An isoleucine at the start of a helix anchors this site on the target, an alpha-isopropylmalate synthase regulatory domain-containing protein from Intestinimonas. Nearby lie an exposed strand and several loops, which a 63-residue minibinder meets with a helix, a short strand and its tail.

Target sequence: MDLIKKTRDENWEEEDWCKDRWMLQGYVVNSGSHISATANVSLCYNGDGMETVAFGIGPIEAAFHAIENIVQTGAQLVSYSIRSMSRGMDAQGQVEVQLEHDGNTITGVGLSTDIIEASIKAYLDGVNQILAK

Starting binder: PLSEEERRELFARLYAYLEEKAGEGASQSEIDAAMLEFLAENDLTLIFGPDFGKFDPYVEENN

A model of the two together, with the target as the first chain:
């Protein structure tokens, strides 16, 4: 059983935290041999929390499916990339996703030492760009 | 610029390295750090296309 993470950020009041954008509150992923991965993802939008679970071949795909089940943009993932932002023990990973929506390609970016978190943030960044137009 | 063969070789080395770390009992955060360190040392970016889920870097088992 692989319980990886994690609660939402403690910085701001909730109404200011997710105003007019989808933000990650927390997630849990599970994976194991010979079984599909699952991701339970909790998001907020304008003070309203929404949470669901989805399956995927791996935990990151499962998380993207869970996000899309909540936000329902219809976007298509075209590209996923990871690179290191720095050297050393505290290096952060930068994840970029390219989403295709209505004939446009949108690039979302996320940063974290936790690659699954960075991936979720990147996807949400792309979603929020789609919704802002 | 790396040839296709050189890219495959680096990819195979990365995956072997990460498998070794996992077999030693490394935590997920240790595996993330090891991957990022490898990418930084080799000036690499991992890029996956639309079939990303099949090649998700954190798929624990085969297929």

That isoleucine, I115, touches binder D32, M35, L36 and Y58. All structures and binding effects here are computed estimates that await experimental confirmation. Each variant modifies the working design, the best so far, and is compared with it. Replacements are always in the binder.

Problem: L39, on the binder's second helix, rests against target I82. Would adopting L39F improve the working design?

Solution: No, a predicted setback. The variant has no reliable pose, perhaps because the rigid ring needs more room than leucine.

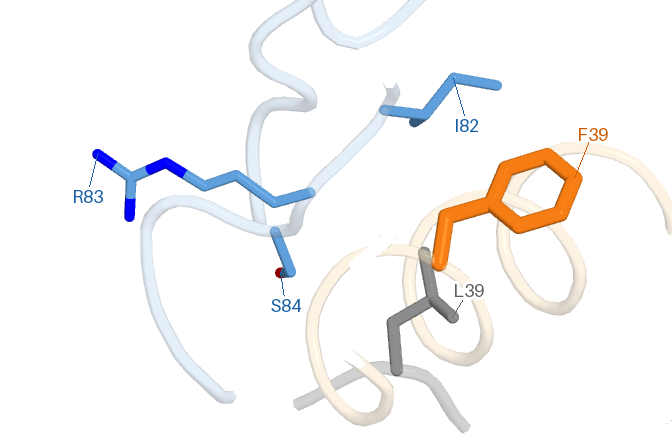
L39F overlaid on the earlier pose near target I82, R83 and S84, with the old side chain gray, the new one orange and the target blue. Throughout, dashed lines are the polar contacts of just the one model drawn; some don't hold up in repeat predictions, and the text doesn't count them.

Problem: E37, on the same helix, makes no lasting target contact. Is E37N likely to strengthen binding?

Solution: Yes, the prediction improves. N37 lies against target R87 and G88 and hydrogen-bonds to the G88 backbone, while binder A33 gains contact with target M89. An amide can donate a hydrogen bond where glutamate cannot, which may explain the gain. E37N joins the working design.

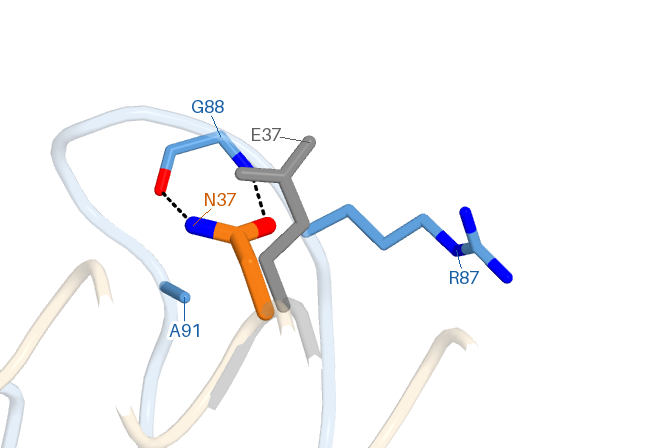
E37N beside target R87, G88 and A91.

Problem: Helix residue A33 touches target M89. In the tail, D56 hydrogen-bonds to the backbone of target I60 and E61, and E60 touches target G32. Do A33G, D56N and E60P help or harm?

Solution: They harm predicted binding greatly, leaving the pose uncertain. Glycine may loosen the helix, and asparagine probably suits backbone NH groups less well than aspartate, but the effects cannot be separated.

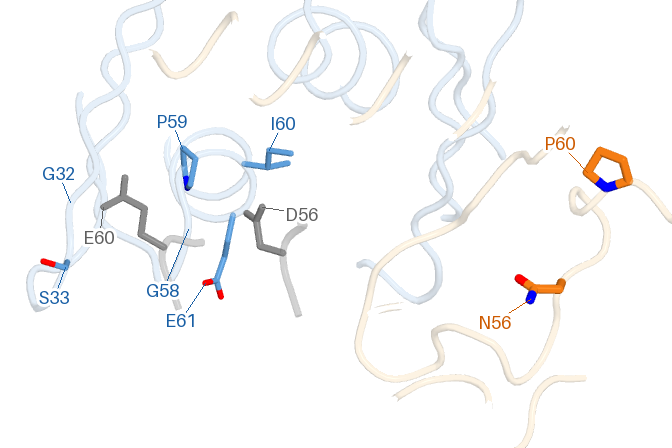
D56N and E60P overlaid on the earlier pose near target G32, I60 and E61.

Problem: D32 hydrogen-bonds to the target's I115 backbone, close to the like-charged D114. L36 nestles among target S84, A91, Q92, G93 and I115. Would D32S with L36M be an improvement?

Solution: No, a computed setback. S32 keeps the hydrogen bond and M36 additionally reaches target I82, but binder D56 and Y58 lose packing on target I60, and D56 loses its bond to E61. The loosened tail may outweigh any relief of charge repulsion.

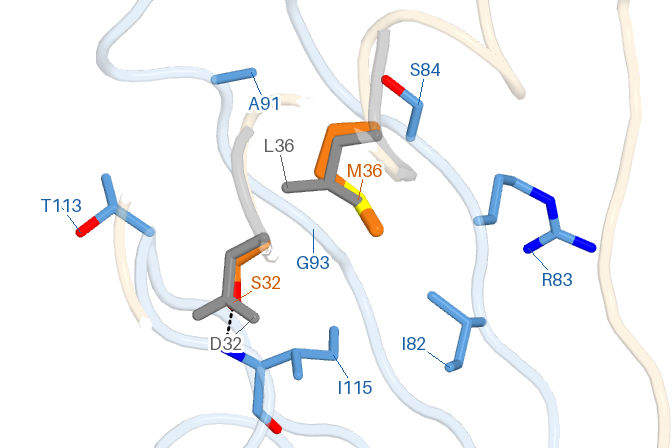
D32S and L36M near target I82, S84 and I115.

Problem: L36 sits against target I115, strand residue L46 pairs with target I82, and tail residue N62 grazes target H34. Are L36I, L46I and N62Q likely to strengthen binding?

Solution: No, they probably weaken it, and no dependable pose emerges. Isoleucine branches nearer the backbone than leucine and may fit either position poorly.

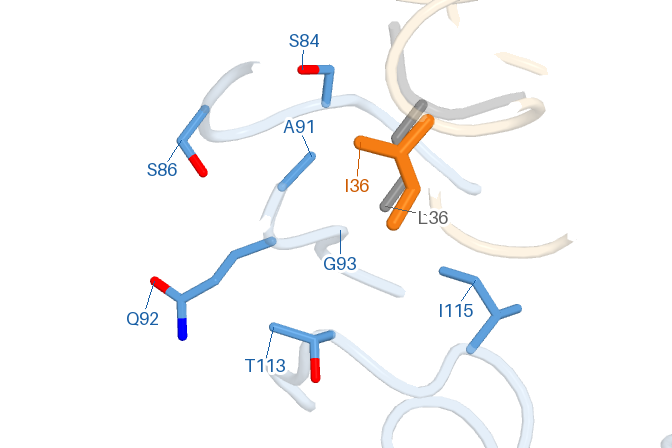
L36I near target S84, G93 and I115.

Problem: L39 touches target I82, and the tail's Y58 lies on target P59, I60 and I115. Do L39I and Y58F help or harm?

Solution: They do large predicted harm, with no trustworthy pose. Either the reshaped side chain at 39 or the missing tyrosine hydroxyl could be responsible.

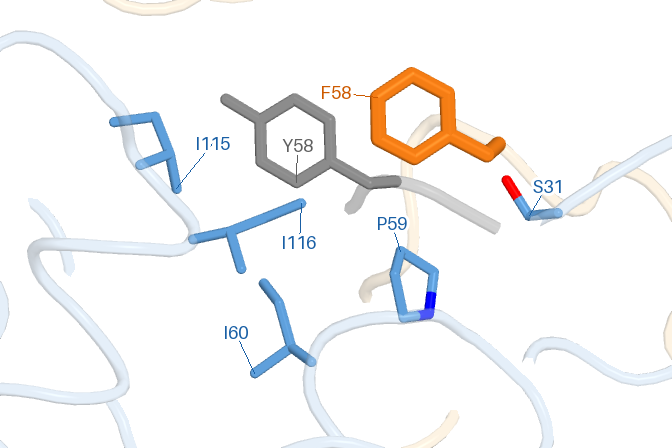
Y58F near target P59, I60 and I115.

Problem: L36 contacts target G93 and I115, helix residue E41 brushes target R87, and L46 packs against target I82. Would L36V, E41D and L46A improve the working design?

Solution: No, the predicted setback is large and the placement uncertain. Shrinking two leucines plausibly leaves gaps, so this says little about D41 itself.

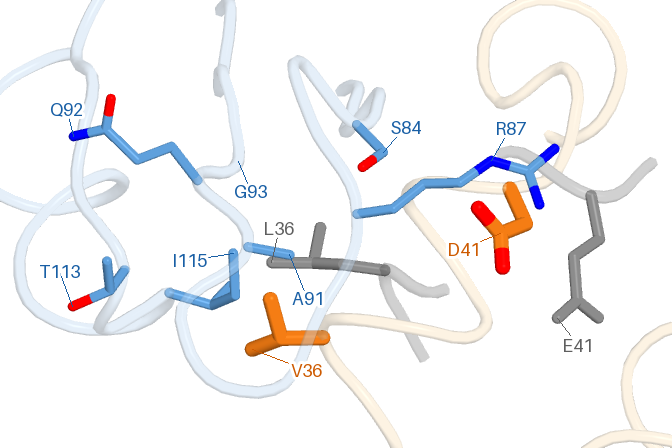
L36V and E41D overlaid on the earlier pose near target R87, G93 and I115.

Problem: With the same leucines against target I115 and I82, are L36F and L46Q likely to strengthen binding?

Solution: No, weaker binding is expected, and the pose is unresolved. The ring may crowd its pocket, while glutamine puts a polar group against a nonpolar partner.

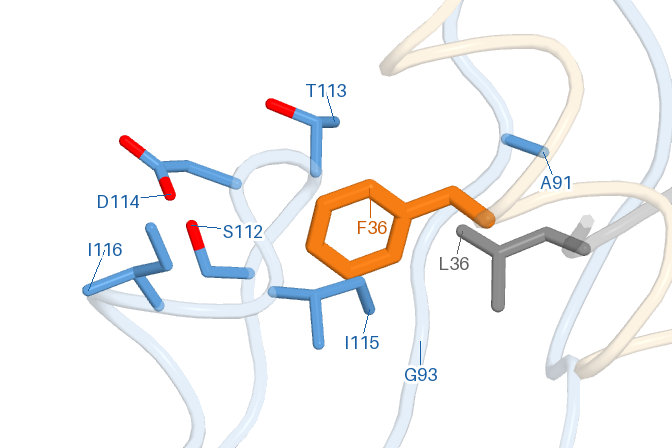
L36F overlaid on the earlier pose near target A91, G93 and I115.

Problem: A33 meets target M89, and L46 meets target I82. Do A33L and L46V help or harm?

Solution: They harm the prediction substantially, and the binder finds no convincing position. Leucine may be too bulky at 33, or valine too short at 46.

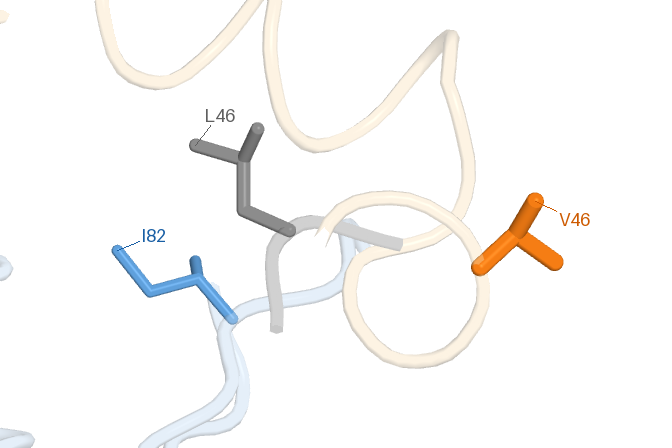
L46V overlaid on the earlier pose beside target I82.

Problem: L36 and L46 pack against target I115 and I82, while E41 only skims target R87. Would L36I, E41F and L46I be an improvement?

Solution: No, a large computed setback, without a reliable pose. Both isoleucines recur from an earlier losing variant, which casts suspicion on them, though F41 also removes a negative charge near arginine.

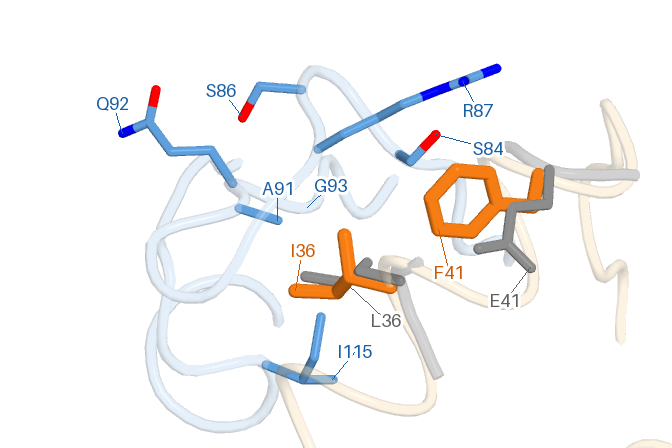
L36I and E41F near target S84, R87 and I115.

Problem: Helix residue A40 touches target R87 and makes a backbone hydrogen bond with it. Loop residue L44 has no stable target contact. Are A40N and L44R likely to strengthen binding?

Solution: No, they probably weaken it greatly, and the pose is doubtful. Contacts offer no clear explanation, though L44 might support the binder's own fold.

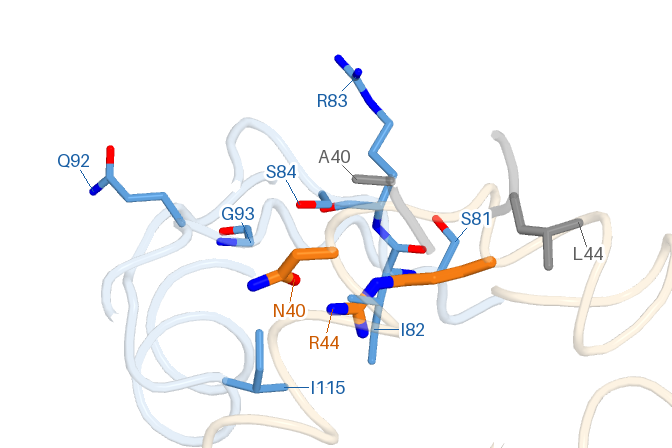
A40N and L44R overlaid on the earlier pose near target I82, R83 and S84.

Problem: N37 hydrogen-bonds to the backbone of target G88, and D56 to that of target I60 and E61. Do N37E and D56S help or harm?

Solution: They harm predicted binding and leave no settled pose. Restoring glutamate undoes an earlier gain, and serine may be too short to replace aspartate.

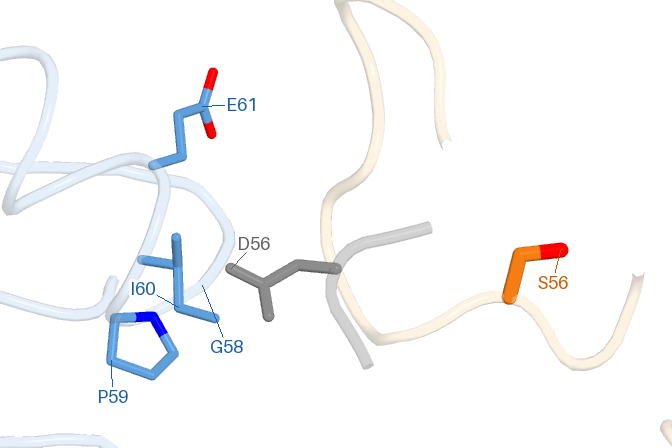
D56S overlaid on the earlier pose near target G58, I60 and E61.

Problem: A40 lies against target R87, and the tail's V59 against target I57. Would A40L with V59H improve the working design?

Solution: No, a large predicted setback with an uncertain pose. Leucine may suit the polar loop poorly, or histidine may spoil a nonpolar contact.

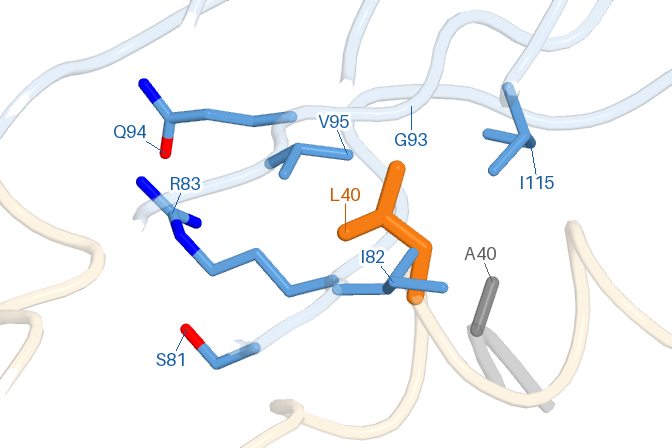
A40L overlaid on the earlier pose near target I82, R83 and G93.

Problem: Just before the binder's strand, T45 touches target R83. Just after it, G49 grazes target V78. Are T45D and G49E likely to strengthen binding?

Solution: Yes, stronger binding is predicted. Both positions keep their partners, but binder F55 takes over target I60 and F64 from F52, and P50 takes over L77. This repacking may contribute, as may the negative charge near R83. Both replacements are kept.

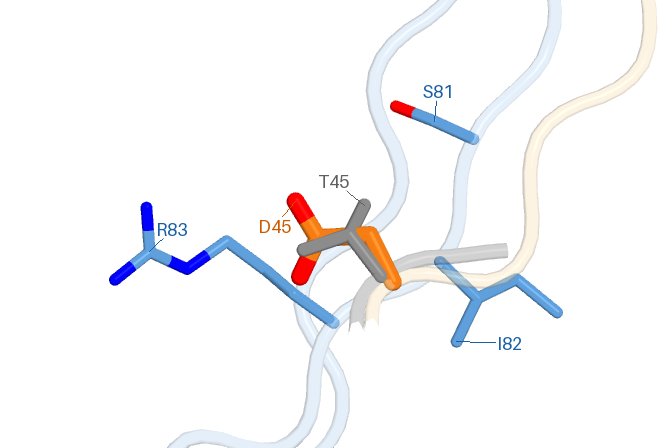
T45D beside target S81, I82 and R83.

Problem: L36 packs against target I115, A40 touches target R87, and E49 brushes target V78. Do L36R, A40Q and E49K help or harm?

Solution: The computed harm is large, and no credible pose remains. Forcing a charge into the leucine's pocket is a plausible cause, though it is not tested alone.

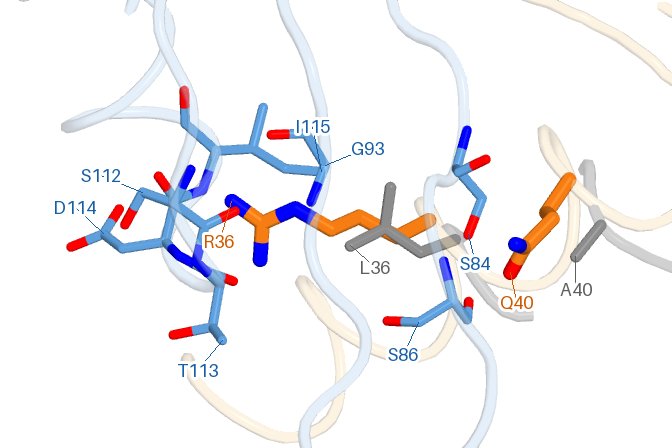
L36R and A40Q overlaid on the earlier pose near target S84, D114 and I115.

Problem: F11, on the first helix, has no lasting target contact. A40 bonds through its backbone to target R87, which E41 only skims. Would F11Y, A40H and E41D be an improvement?

Solution: Yes, a large predicted improvement. H40 lies against target S86 and R87 without the old hydrogen bond, and D41 forms a salt bridge with R87. Y11 still makes no steady contact. A better hold on this loop is the likely reason, though no single replacement can claim it. All three carry forward.

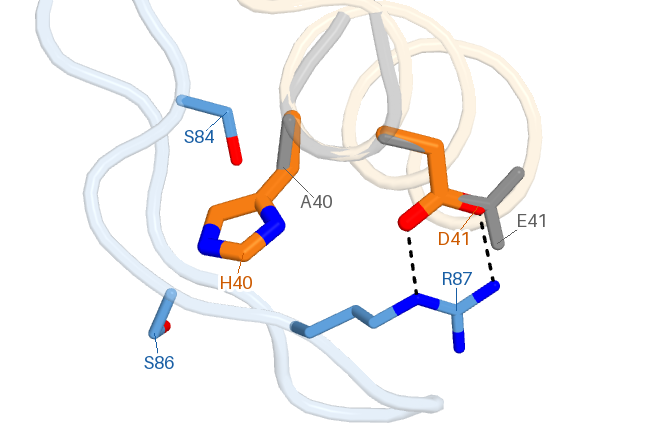
A40H and E41D beside target S84, S86 and R87.

Problem: D45 touches target R83, and strand residue I47 rests on target S81. Are D45T and I47T likely to strengthen binding?

Solution: No, they probably weaken it greatly. Both threonines keep the same partners, so contacts alone do not explain it. Lost charge and reduced nonpolar surface are both candidates.

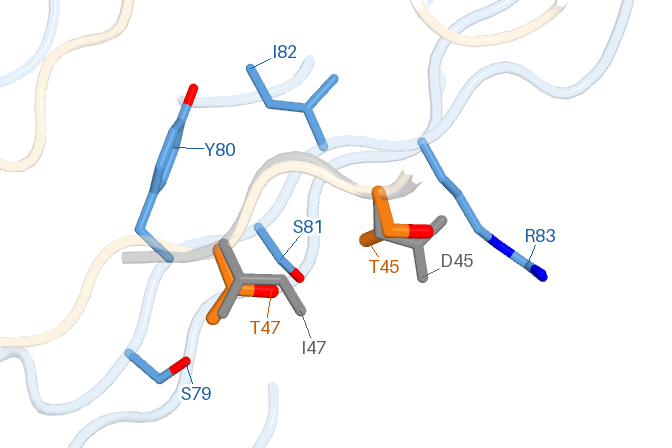
D45T and I47T near target S81 and R83.

Problem: With D45 against target R83, does D45T alone help or harm?

Solution: It harms predicted binding, although T45 still touches R83 and binder M35 gains contact with target I115. This points to a benefit from aspartate, probably electrostatic, though no salt bridge is modelled. The greater loss in the preceding variant suggests that I47T has its own cost.

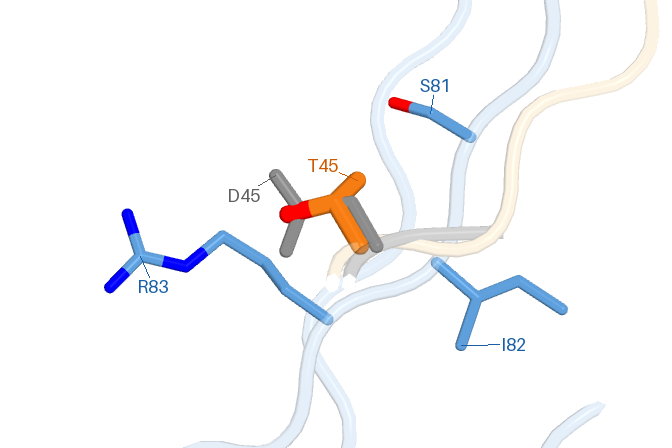
D45T beside target S81, I82 and R83.

The best design carries F11Y, E37N, A40H, E41D, T45D and G49E. It has a confidently modelled interface and is predicted to bind far better than the start.

Final binder: PLSEEERRELYARLYAYLEEKAGEGASQSEIDAAMLNFLHDNDLDLIFEPDFGKFDPYVEENN

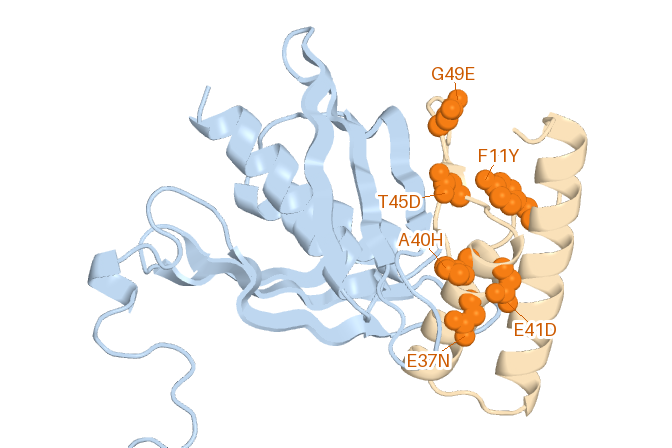
The final complex, with the target pale blue, the binder pale orange and side chains differing from the start as orange spheres.

The predictions favor a binder that keeps its nonpolar core: L36 against target I115, L39 and L46 against I82, and I47 on S81, with the backbones of L46 and F48 paired to the target strand. In the tail, they favor aromatic F55 and Y58 around target I60, and D56 accepting backbone hydrogen bonds.

Around that core, they favor polar partners: N37 for the target's G88 backbone, H40 with D41 for R87, and an aspartate at 45 near R83. Avoid resizing, rebranching or polarizing the three leucines, and avoid replacing D56. Every variant that does so is predicted to bind worse, although most change several positions at once.